# Fitting a nanobody to the helices of VapC

A histidine sits where a helix gives way to a loop on the bacterial ribonuclease VapC, its ring able to meet both greasy side chains and hydrogen-bonding partners. Around it lies a mostly helical site mixing acidic, aromatic and small nonpolar residues.

Target sequence: MKLYLDTSALVKLYVEEDGSFTIREAVAGAETVATSAIAYVEARATFARRRRERRLSRSEHDHTIRELEADWEHYVALEVTSGLIRRAAELAEAHALRAYDAIHLASAKLLRERVREPILFAAWDSNLLTAAKREGLNLVRVG

Starting nanobody: QVQLQESGGGLVQAGGSLRLSCAASGNTRSIGPMGWYRQAPGKEREFVAAISLGGRTVYADSVKGRFTISRDNAKNTVYLQMNSLKPEDTAVYYCASGLNKYWGQGTQVTVSS

This is the structural model for those sequences.
Amino acid sequence: MKLYLDTSALVKLYVEEDGSFTIREAVAGAETVATSAIAYVEARATFARRRRERRLSRSEHDHTIRELEADWEHYVALEVTSGLIRRAAELAEAHALRAYDAIHLASAKLLRERVREPILFAAWDSNLLTAAKREGLNLVRVG
Amino acid sequence: QVQLQESGGGLVQAGGSLRLSCAASGNTRSIGPMGWYRQAPGKEREFVAAISLGGRTVYADSVKGRFTISRDNAKNTVYLQMNSLKPEDTAVYYCASGLNKYWGQGTQVTVSS
């Protein structure tokens, strides 16, 4: 089983929040954990923002970065090519998605095409989840 | 490359306690969060607990209040203190890291009634 994490889901592996248990369980059942290469900078921006908002101490922020770095080589991180960007643009128009949500959706669809297997998709945005379902991706059960 | 070795499993009566250890060796600078998983006969592997480098923990609902995960970064070792053990805790317990790329061989925990 292949699991694709949007950045909103990915960050829950590194910062304690609602849904961290759900993502941990999904990873336990996955043979492959994939995301977009852009997720690295998105996650780092999220951690930095939480540090500025004092939701992470300086020590916690440093530890979170090291944890992401240690895991990064183990993700299948799909590159953002010009071809992928054009596909993401079509998805953004079709589903009223923000740019980075459309990139994640395009990446997950590309992964599915390459592995020719069902893909579980995880995110915490309702519009993105609706679009993923309409595009034929299976969703990580939220409960 | 990381190698994980579990220890501390065994046979215990219901209500008893065990402490599992998972020692990491090899390229330990690349070790991030570590977790414990378990698999009972005829069941799927399930998440038990995880701990980040900074000591933040997550527990499965079935073990909250009974199990405590901790880590000693100087020894590159993670522990699972299991108290108030029940027969349904009987399983092979596995340590994992690297987004489940690295697994130990497992240690058997058997809880008799």
């Amino acid at each position: 089983m292949k699991l694709y994490l949007d950045t909103s889901a990915l960050v829950k592996l590194y910062v304690e929040e609602d849904g961290s248990f759900t993502i941990r369980e999904a990873v336990a059942g996955a043979e492959t954990v994939a995301t977009s290469a852009i997720a690295y900078v998105e996650a780092r921006a999220t951690f930095a923002r939480r540090r500025r908002e004092r939701r992470l101490s300086r020590s916690e922020h440093d530890h979170t970065i090291r944890e992401l770095e240690a895991d990064w080589e183990h993700y299948v991180a799909l590159e953002v090519t010009s071809g992928l960007i054009r596909r993401a643009a079509e998805l953004a128009e079709a589903h009223a998605l923000r740019a980075y949500d459309a990139i994640h959706l395009a990446s997950a669809k590309l992964l599915r095409e390459r592995v020719r297997e069902p893909i579980l998709f995880a995110a915490w945005d309702s519009n993105l989840l609706t679009a993923a379902k309409r595009e034929g991706l299976n969703l990580v059960r939220v409960g | 490359q990381v190698q994980l070795q579990e220890s501390g499993g065994g046979l215990v009566q219901a209500g008893g306690s065990l402490r599992l250890s998972c020692a990491a060796s090899g390229n330990t600078r690349s070790i991030g969060p570590m977790g414990w998983y378990r698999q009972a006969p005829g069941k799927e592997r399930e998440f038990v607990a995880a701990i980040s480098l900074g000591g933040r923990t997550v527990y499965a609902d079935s073990v909250k209040g009974r199990f405590t995960i901790s880590r000693d970064n100087a020894k590159n070792t993670v522990y699972l203190q299991m108290n108030s053990l029940k027969p349904e805790d009987t399983a092979v317990y596995y340590c994992a890291s690297g987004l489940n790329k690295y697994w130990g061989q497992g240690t058997q925990v058997t809880v008799s009634s």

The structures and binding outcomes here were all predicted by a computer model, and none was measured. Numbering runs sequentially along each chain, without an antibody scheme.

At the start, the nanobody's CDR3 loop covered the target's His74, its CDR2 loop stretched from Glu67 to Tyr14, and its framework lay against Phe21, Arg24 and Ala28. Each round made replacements in the baseline, the best design up to then.

## CDR2 and its neighbours

As a result of Ile31→Met/Ser52→Lys/Tyr59→Met in round 1, predicted affinity decreased. Ser52 had hydrogen-bonded to the target's Glu67, while the other two only grazed Ala70 and Phe21. Lysine complements glutamate in charge but may have been too long here. The model could not place the variant reliably, and no single replacement can be blamed.

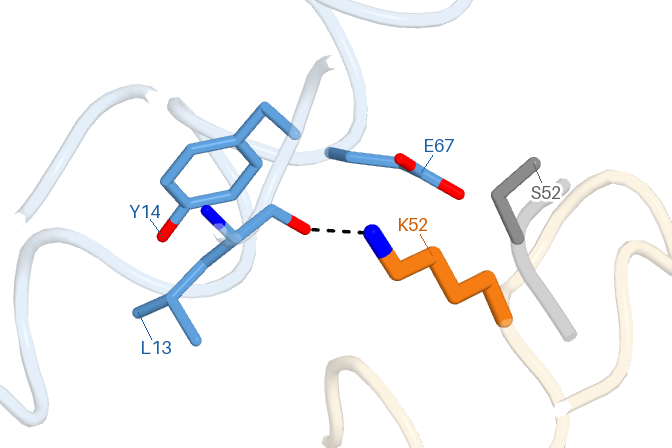
Ser52→Lys near target Leu13, Tyr14 and Glu67, with the old side chain gray, the new one orange and target residues blue. Here and below, any dashes link polar atoms that lie close in one sampled model; the text counts only contacts that most of the models share.

Think of round 2's Val58→Lys as a predicted downgrade to binding. Valine had rested against the target's Phe21, and with lysine no dependable pose emerged. A flexible, charged chain was probably a poor partner for that ring, especially near the target's positive Arg24.

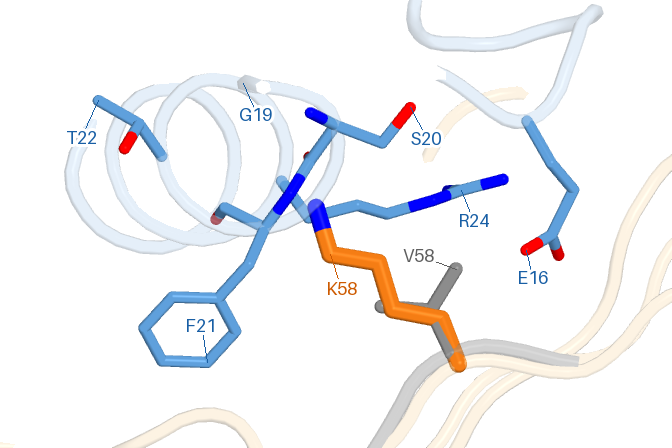
Val58→Lys, overlaid on the baseline pose, near target Phe21 and Arg24.

## Around the target's His74

The call for Gly32→Tyr/Leu99→Asn in round 3 was that predicted binding went down. In CDR3, Leu99 had packed against the target's Asp71, His74 and Tyr75, while Gly32 in CDR1 skimmed Ala70. The new pose was uncertain, so lost nonpolar packing and crowding by tyrosine both remained possible causes.

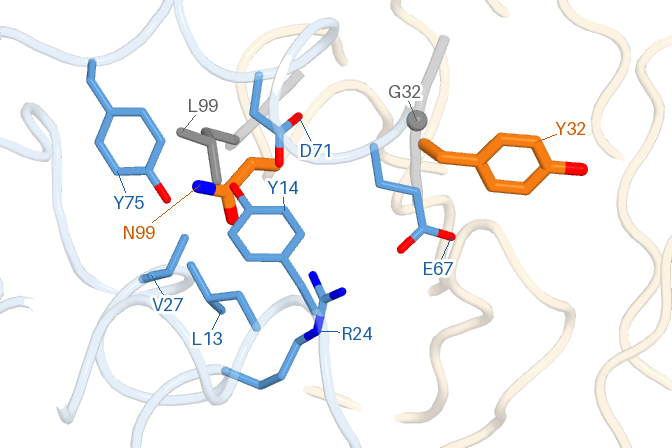
Leu99→Asn/Gly32→Tyr, overlaid on the baseline pose, near target Val27, Asp71 and Tyr75.

From what the model said, Lys101→Arg in round 4 likely had no real effect on binding. Arginine kept lysine's contact with the target's His74 and added hydrogen bonds to the backbone of Glu73 and His74. Packing losses elsewhere, including Phe47's against the target's Phe21 and Arg24, may have offset them. The baseline kept lysine.

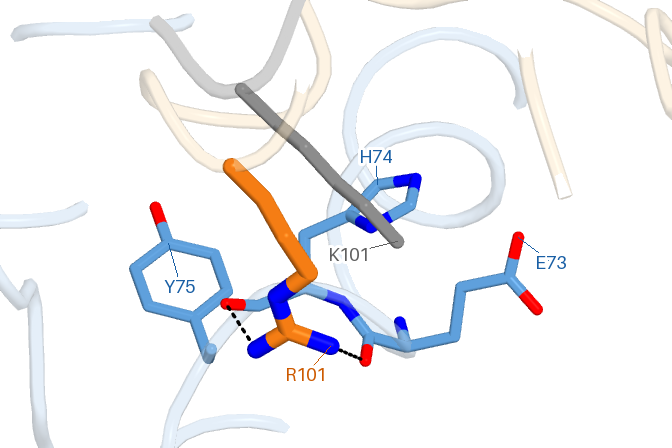
Lys101→Arg beside target Glu73, His74 and Tyr75.

## CDR1 and the flanking contacts

With Arg29→Gly in round 5, predicted affinity held. Neither residue touched the target consistently, which suggested that this CDR1 side chain contributed little in that pose. The replacement was not adopted.

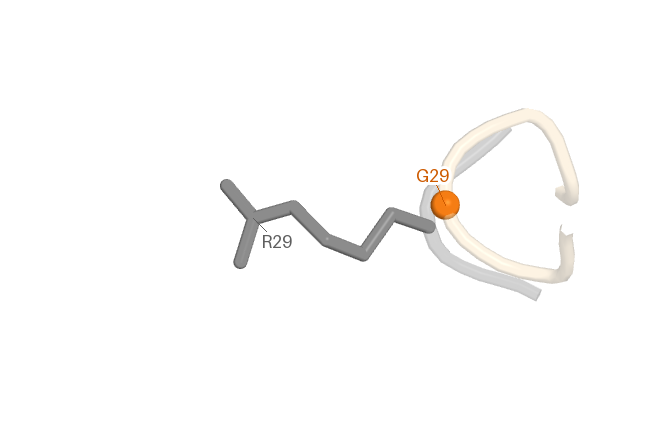
Arg29→Gly, with the old binder overlaid on the new pose and no target residue close enough to draw.

Round 6's Arg56→Lys/Val58→Met/Tyr102→Leu amounted to a predicted downgrade. Arg56 had hydrogen-bonded to the target's Thr64 and Tyr14 backbone and leaned on Glu16, while Val58 met Phe21 and Tyr102 met His74. Lysine keeps arginine's charge with fewer hydrogen-bond donors, but with three contacts altered and no trustworthy pose, the cause stayed open.

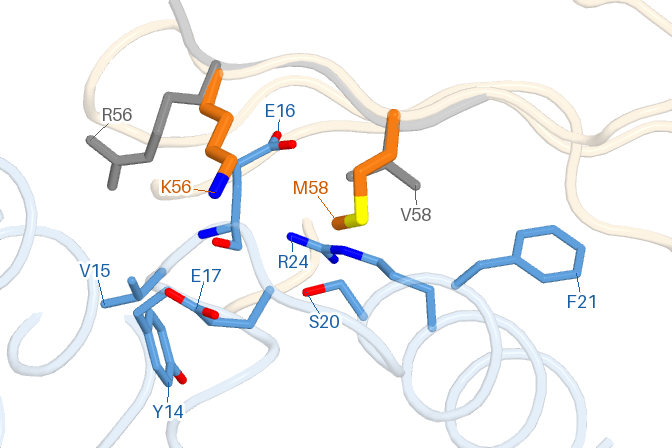
Arg56→Lys/Val58→Met, overlaid on the baseline pose, near target Tyr14, Glu16 and Phe21.

## The Val27 patch and the acidic residues

For Gly54→Ser/Leu99→Phe in round 7, the model's call was that binding went up, and the pair entered the baseline. Gly54 had only brushed the target's His63 and Glu67, whereas serine hydrogen-bonded to Glu67. Phenylalanine kept leucine's three partners and also reached the target's Val27 and Val33, as might suit a larger ring on a nonpolar patch.

The pose shifted too. Ser30 gained hydrogen bonds to the target's Glu73 and His74, and framework Tyr37 traded packing on Ala28 for a bond to its backbone. Neither replacement could claim the gain alone.

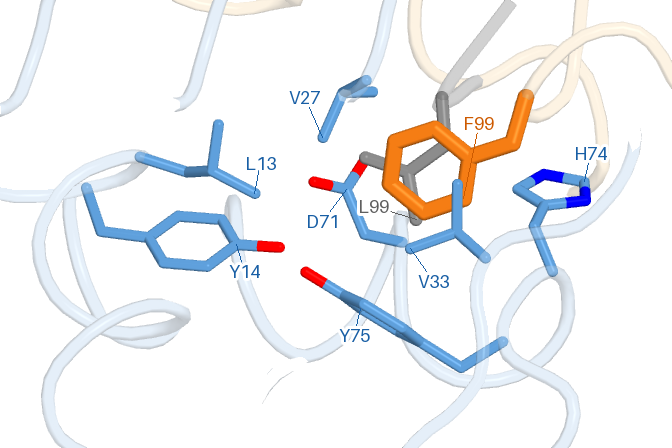
Leu99→Phe among target Val27, Val33, Asp71, His74 and Tyr75.

According to the model, Pro33→Gln/Phe99→Tyr in round 8 likely weakened binding greatly. Pro33 had hardly touched the target's Asp71 but may have stiffened CDR1. Tyrosine could have pushed a polar hydroxyl toward the valines that Phe99 covered. Without a convincing pose, both ideas remained guesses.

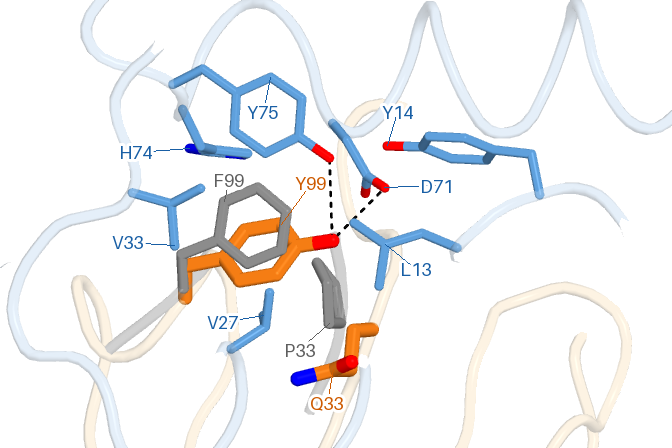
Phe99→Tyr/Pro33→Gln near target Val27, Val33 and Asp71.

As a result of Ser54→Thr/Arg56→Val in round 9, predicted affinity fell sharply. In the baseline, Ser54 bonded to the target's Glu67, and Arg56 formed a salt bridge with Glu16 while lying against Tyr14 and Arg24. Valine can supply neither that charge nor that reach, although threonine's extra methyl may also have mattered. The variant had no clear placement.

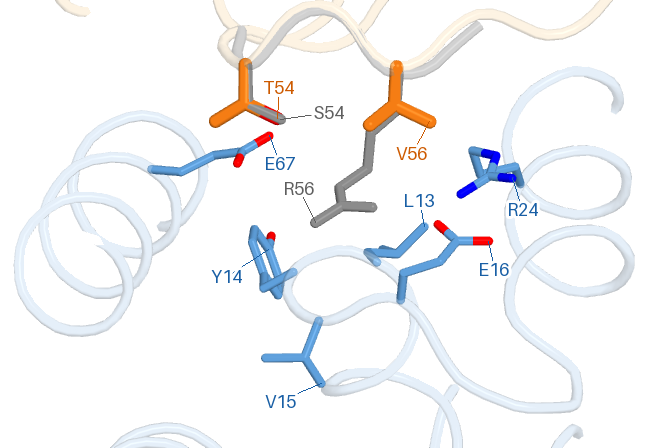
Arg56→Val/Ser54→Thr, overlaid on the baseline pose, near target Tyr14, Glu16 and Glu67.

## The CDR1 and CDR3 rim

Think of round 10's Thr28→Ile/Arg29→Gly/Ile31→Phe as a predicted upgrade, and it became the baseline. Ile28 came within grazing distance of the target's Glu73 and His74, while positions 29 and 31 stayed marginal. Lys101 gained packing on His74, and Ser30 lost its bond to Glu73. These small shifts did not explain the gain.

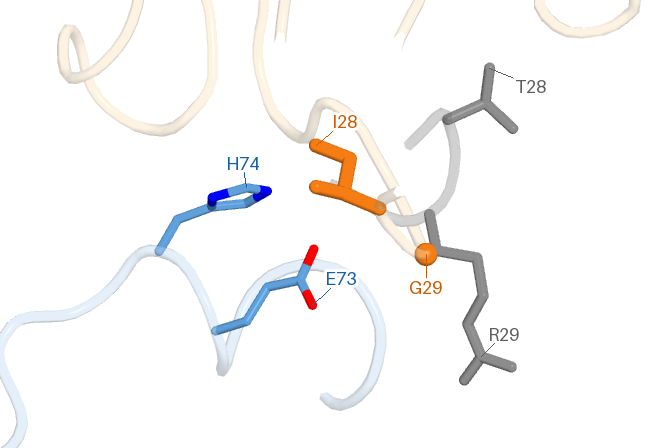
Arg29→Gly/Thr28→Ile near target Glu73 and His74.

The call on Gly29→Arg/Gly32→Met/Ser54→Tyr in round 11 was a steep drop in predicted binding. Both glycines had made only glancing contact, but Ser54 had held the target's Glu67 through backbone and side chain. All three replacements added bulk, so crowding was plausible, though the model settled on no pose that could show it.

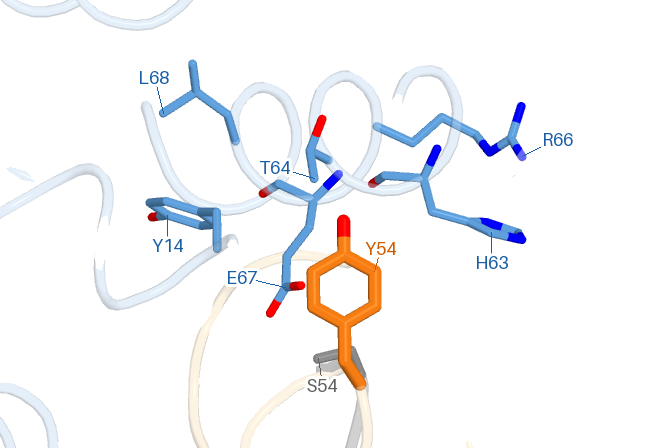
Ser54→Tyr, overlaid on the baseline pose, near target His63, Thr64 and Glu67.

In the model's view, round 12's Asn100→Glu/Tyr102→Gln likely diminished binding severely and left the pose unresolved. Asn100 had hydrogen-bonded to the backbone of the target's Ala30, and Tyr102 had just reached His74. Glutamate lacks asparagine's side-chain donor and might be repelled by the target's Glu31, but it was not tested alone.

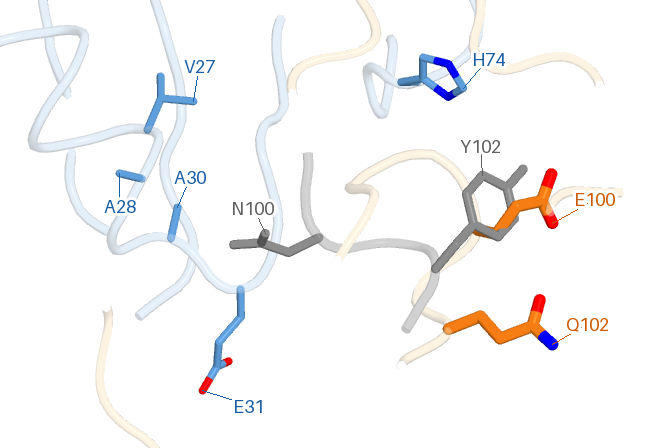
Asn100→Glu/Tyr102→Gln, overlaid on the baseline pose, near target Ala30, Glu31 and His74.

Following Phe31→Ile/Phe99→Leu in round 13, predicted affinity decreased greatly. Position 31 lost its faint touch on the target's His74, and Leu99 no longer reached Val27 or Val33. The pose shifted, regaining several starting contacts while losing the backbone bonds made by Ser30 and Tyr37. This fitted the idea that Phe99 anchored the newer pose, although position 31 had changed too.

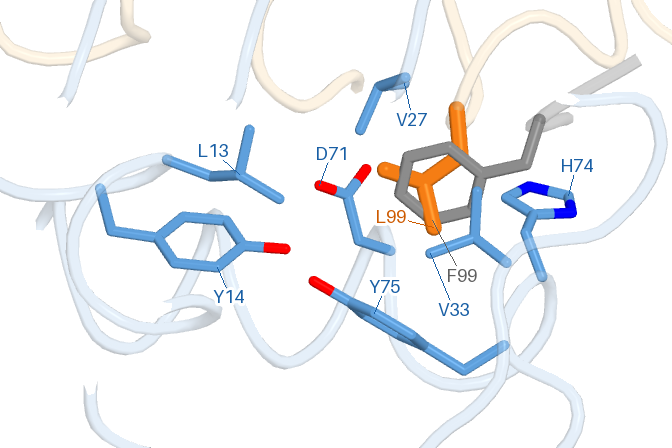
Phe99→Leu among target Val27, Val33, His74 and Tyr75.

Gly98→Ala in round 14 counted as a predicted upgrade and joined the baseline. Glycine had scarcely met the target's His74, whereas alanine packed against it, even as Lys101 lost its contacts with Glu73 and His74. The added methyl probably filled a small gap and may have steadied CDR3.

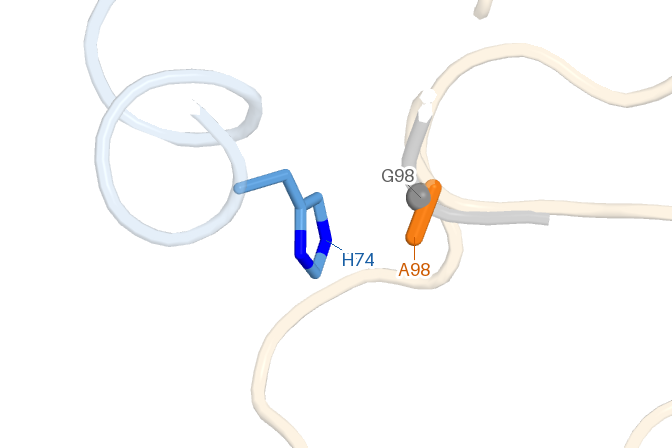
Gly98→Ala beside target His74.

## From Ala70 across to Glu16

For Gly29→Arg/Ser30→Val/Ser54→Met in round 15, the call was that predicted binding went far down. Gly29 had been peripheral, but Ser30 had packed on the target's Ala70 and made a backbone hydrogen bond with His74. Methionine could not reproduce Ser54's side-chain bond to Glu67, and valine might have distorted CDR1. No reliable pose was available to separate these possibilities.

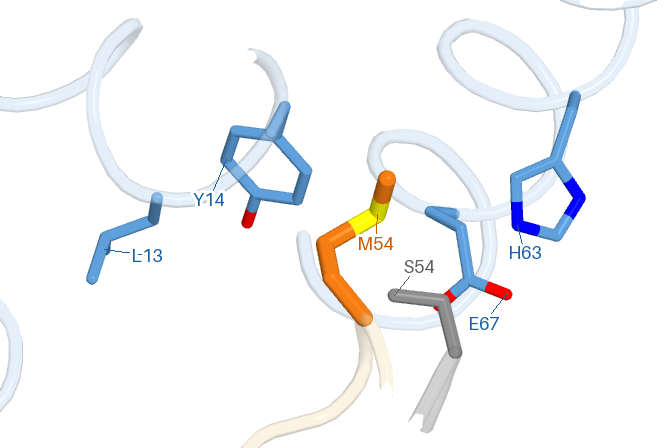
Ser54→Met near target Tyr14, His63 and Glu67.

From what the model said, Ser30→Val/Arg56→Asn in round 16 likely cut binding heavily. The pair disturbed both Ser30's seat on the target's Ala70 and Arg56's salt bridge to Glu16. The resulting structure was too uncertain to show which mattered more.

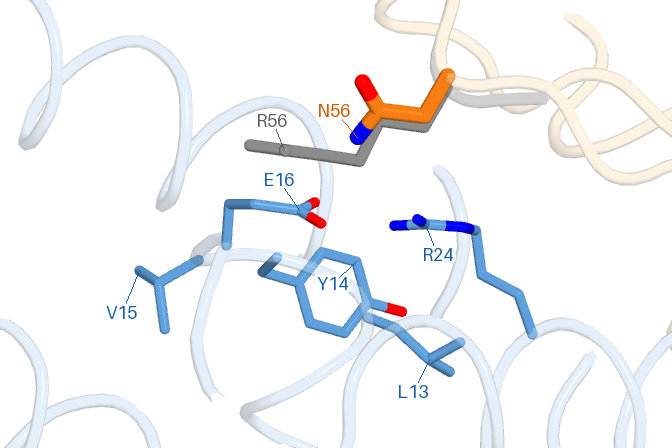
Arg56→Asn, overlaid on the baseline pose, near target Tyr14, Glu16 and Arg24.

As a result of Leu53→Lys in round 17, predicted affinity plunged. Leucine had packed against the target's Glu67, while lysine made no lasting contact despite its opposite charge. Glutamate also has a nonpolar stem, and covering it may have been this position's job.

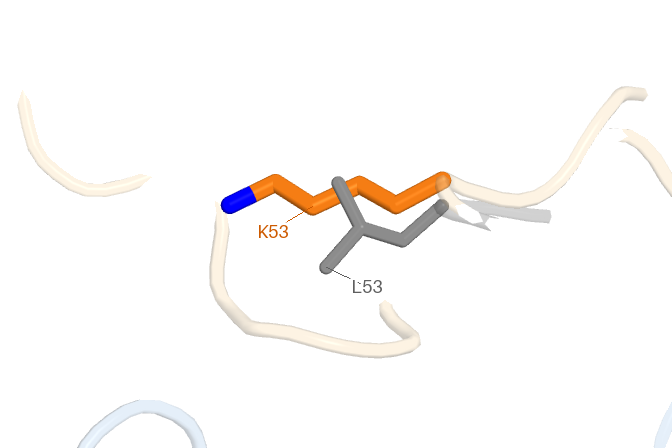
Leu53→Lys, with the old binder overlaid on the new pose and no target residue close enough to draw.

Think of Arg56→Asn alone, in round 18, as a major predicted downgrade. Asparagine still touched the target's Arg24 but lost the Glu16 salt bridge and both the packing and the backbone bond at Tyr14. The binder's Asp61 also came close to the target's like-charged Glu25. Arginine's reach and charge apparently outweighed any repulsion from Arg24, and this replacement could have accounted for round 16 by itself.

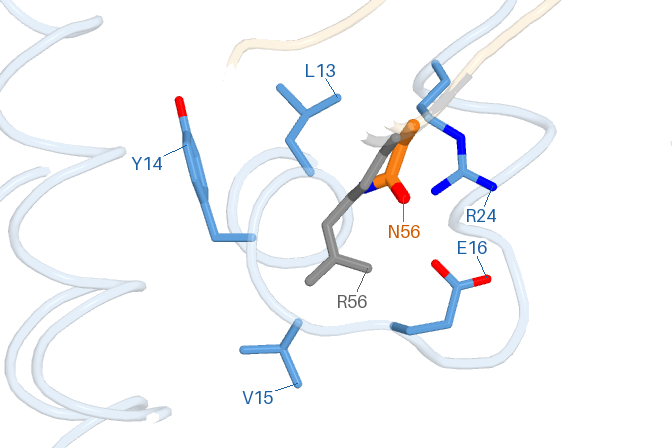
Arg56→Asn near target Tyr14, Glu16 and Arg24.

## What this target wants

The best design came from round 14 and carried Thr28→Ile/Arg29→Gly/Ile31→Phe/Gly54→Ser/Gly98→Ala/Leu99→Phe. It was predicted to bind far better than the starting nanobody, with a confidently modelled interface.

Final nanobody: QVQLQESGGGLVQAGGSLRLSCAASGNIGSFGPMGWYRQAPGKEREFVAAISLSGRTVYADSVKGRFTISRDNAKNTVYLQMNSLKPEDTAVYYCASAFNKYWGQGTQVTVSS

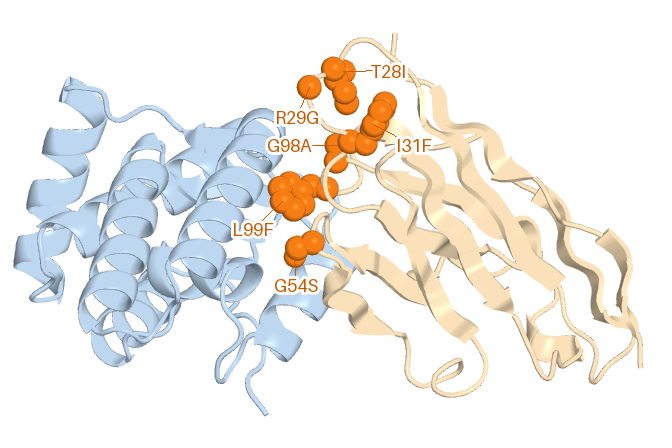
The final complex, with the target pale blue, the binder pale orange and side chains that differ from the start as orange spheres.

In CDR3, the predictions favored a small methyl at 98 against the target's His74, and a nonpolar ring at 99 spanning Val27, Val33, Asp71, His74 and Tyr75. In CDR2, they favored leucine at 53 and a small hydroxyl at 54 against the target's Glu67, arginine at 56 reaching Tyr14 and Glu16, and compact valine at 58 on Phe21. The binder's Ser30, Tyr37, Thr57 and Asn100 completed the interface with hydrogen bonds involving backbone atoms.

The clearest things to avoid, each modelled alone, were lysine at 53 or 58 and a short, neutral asparagine at 56. Bulk at 32 or 54, valine at 30, a smaller or more polar residue at 99 and an acid at 100 also fared badly, but only alongside other replacements, so those warnings are less certain.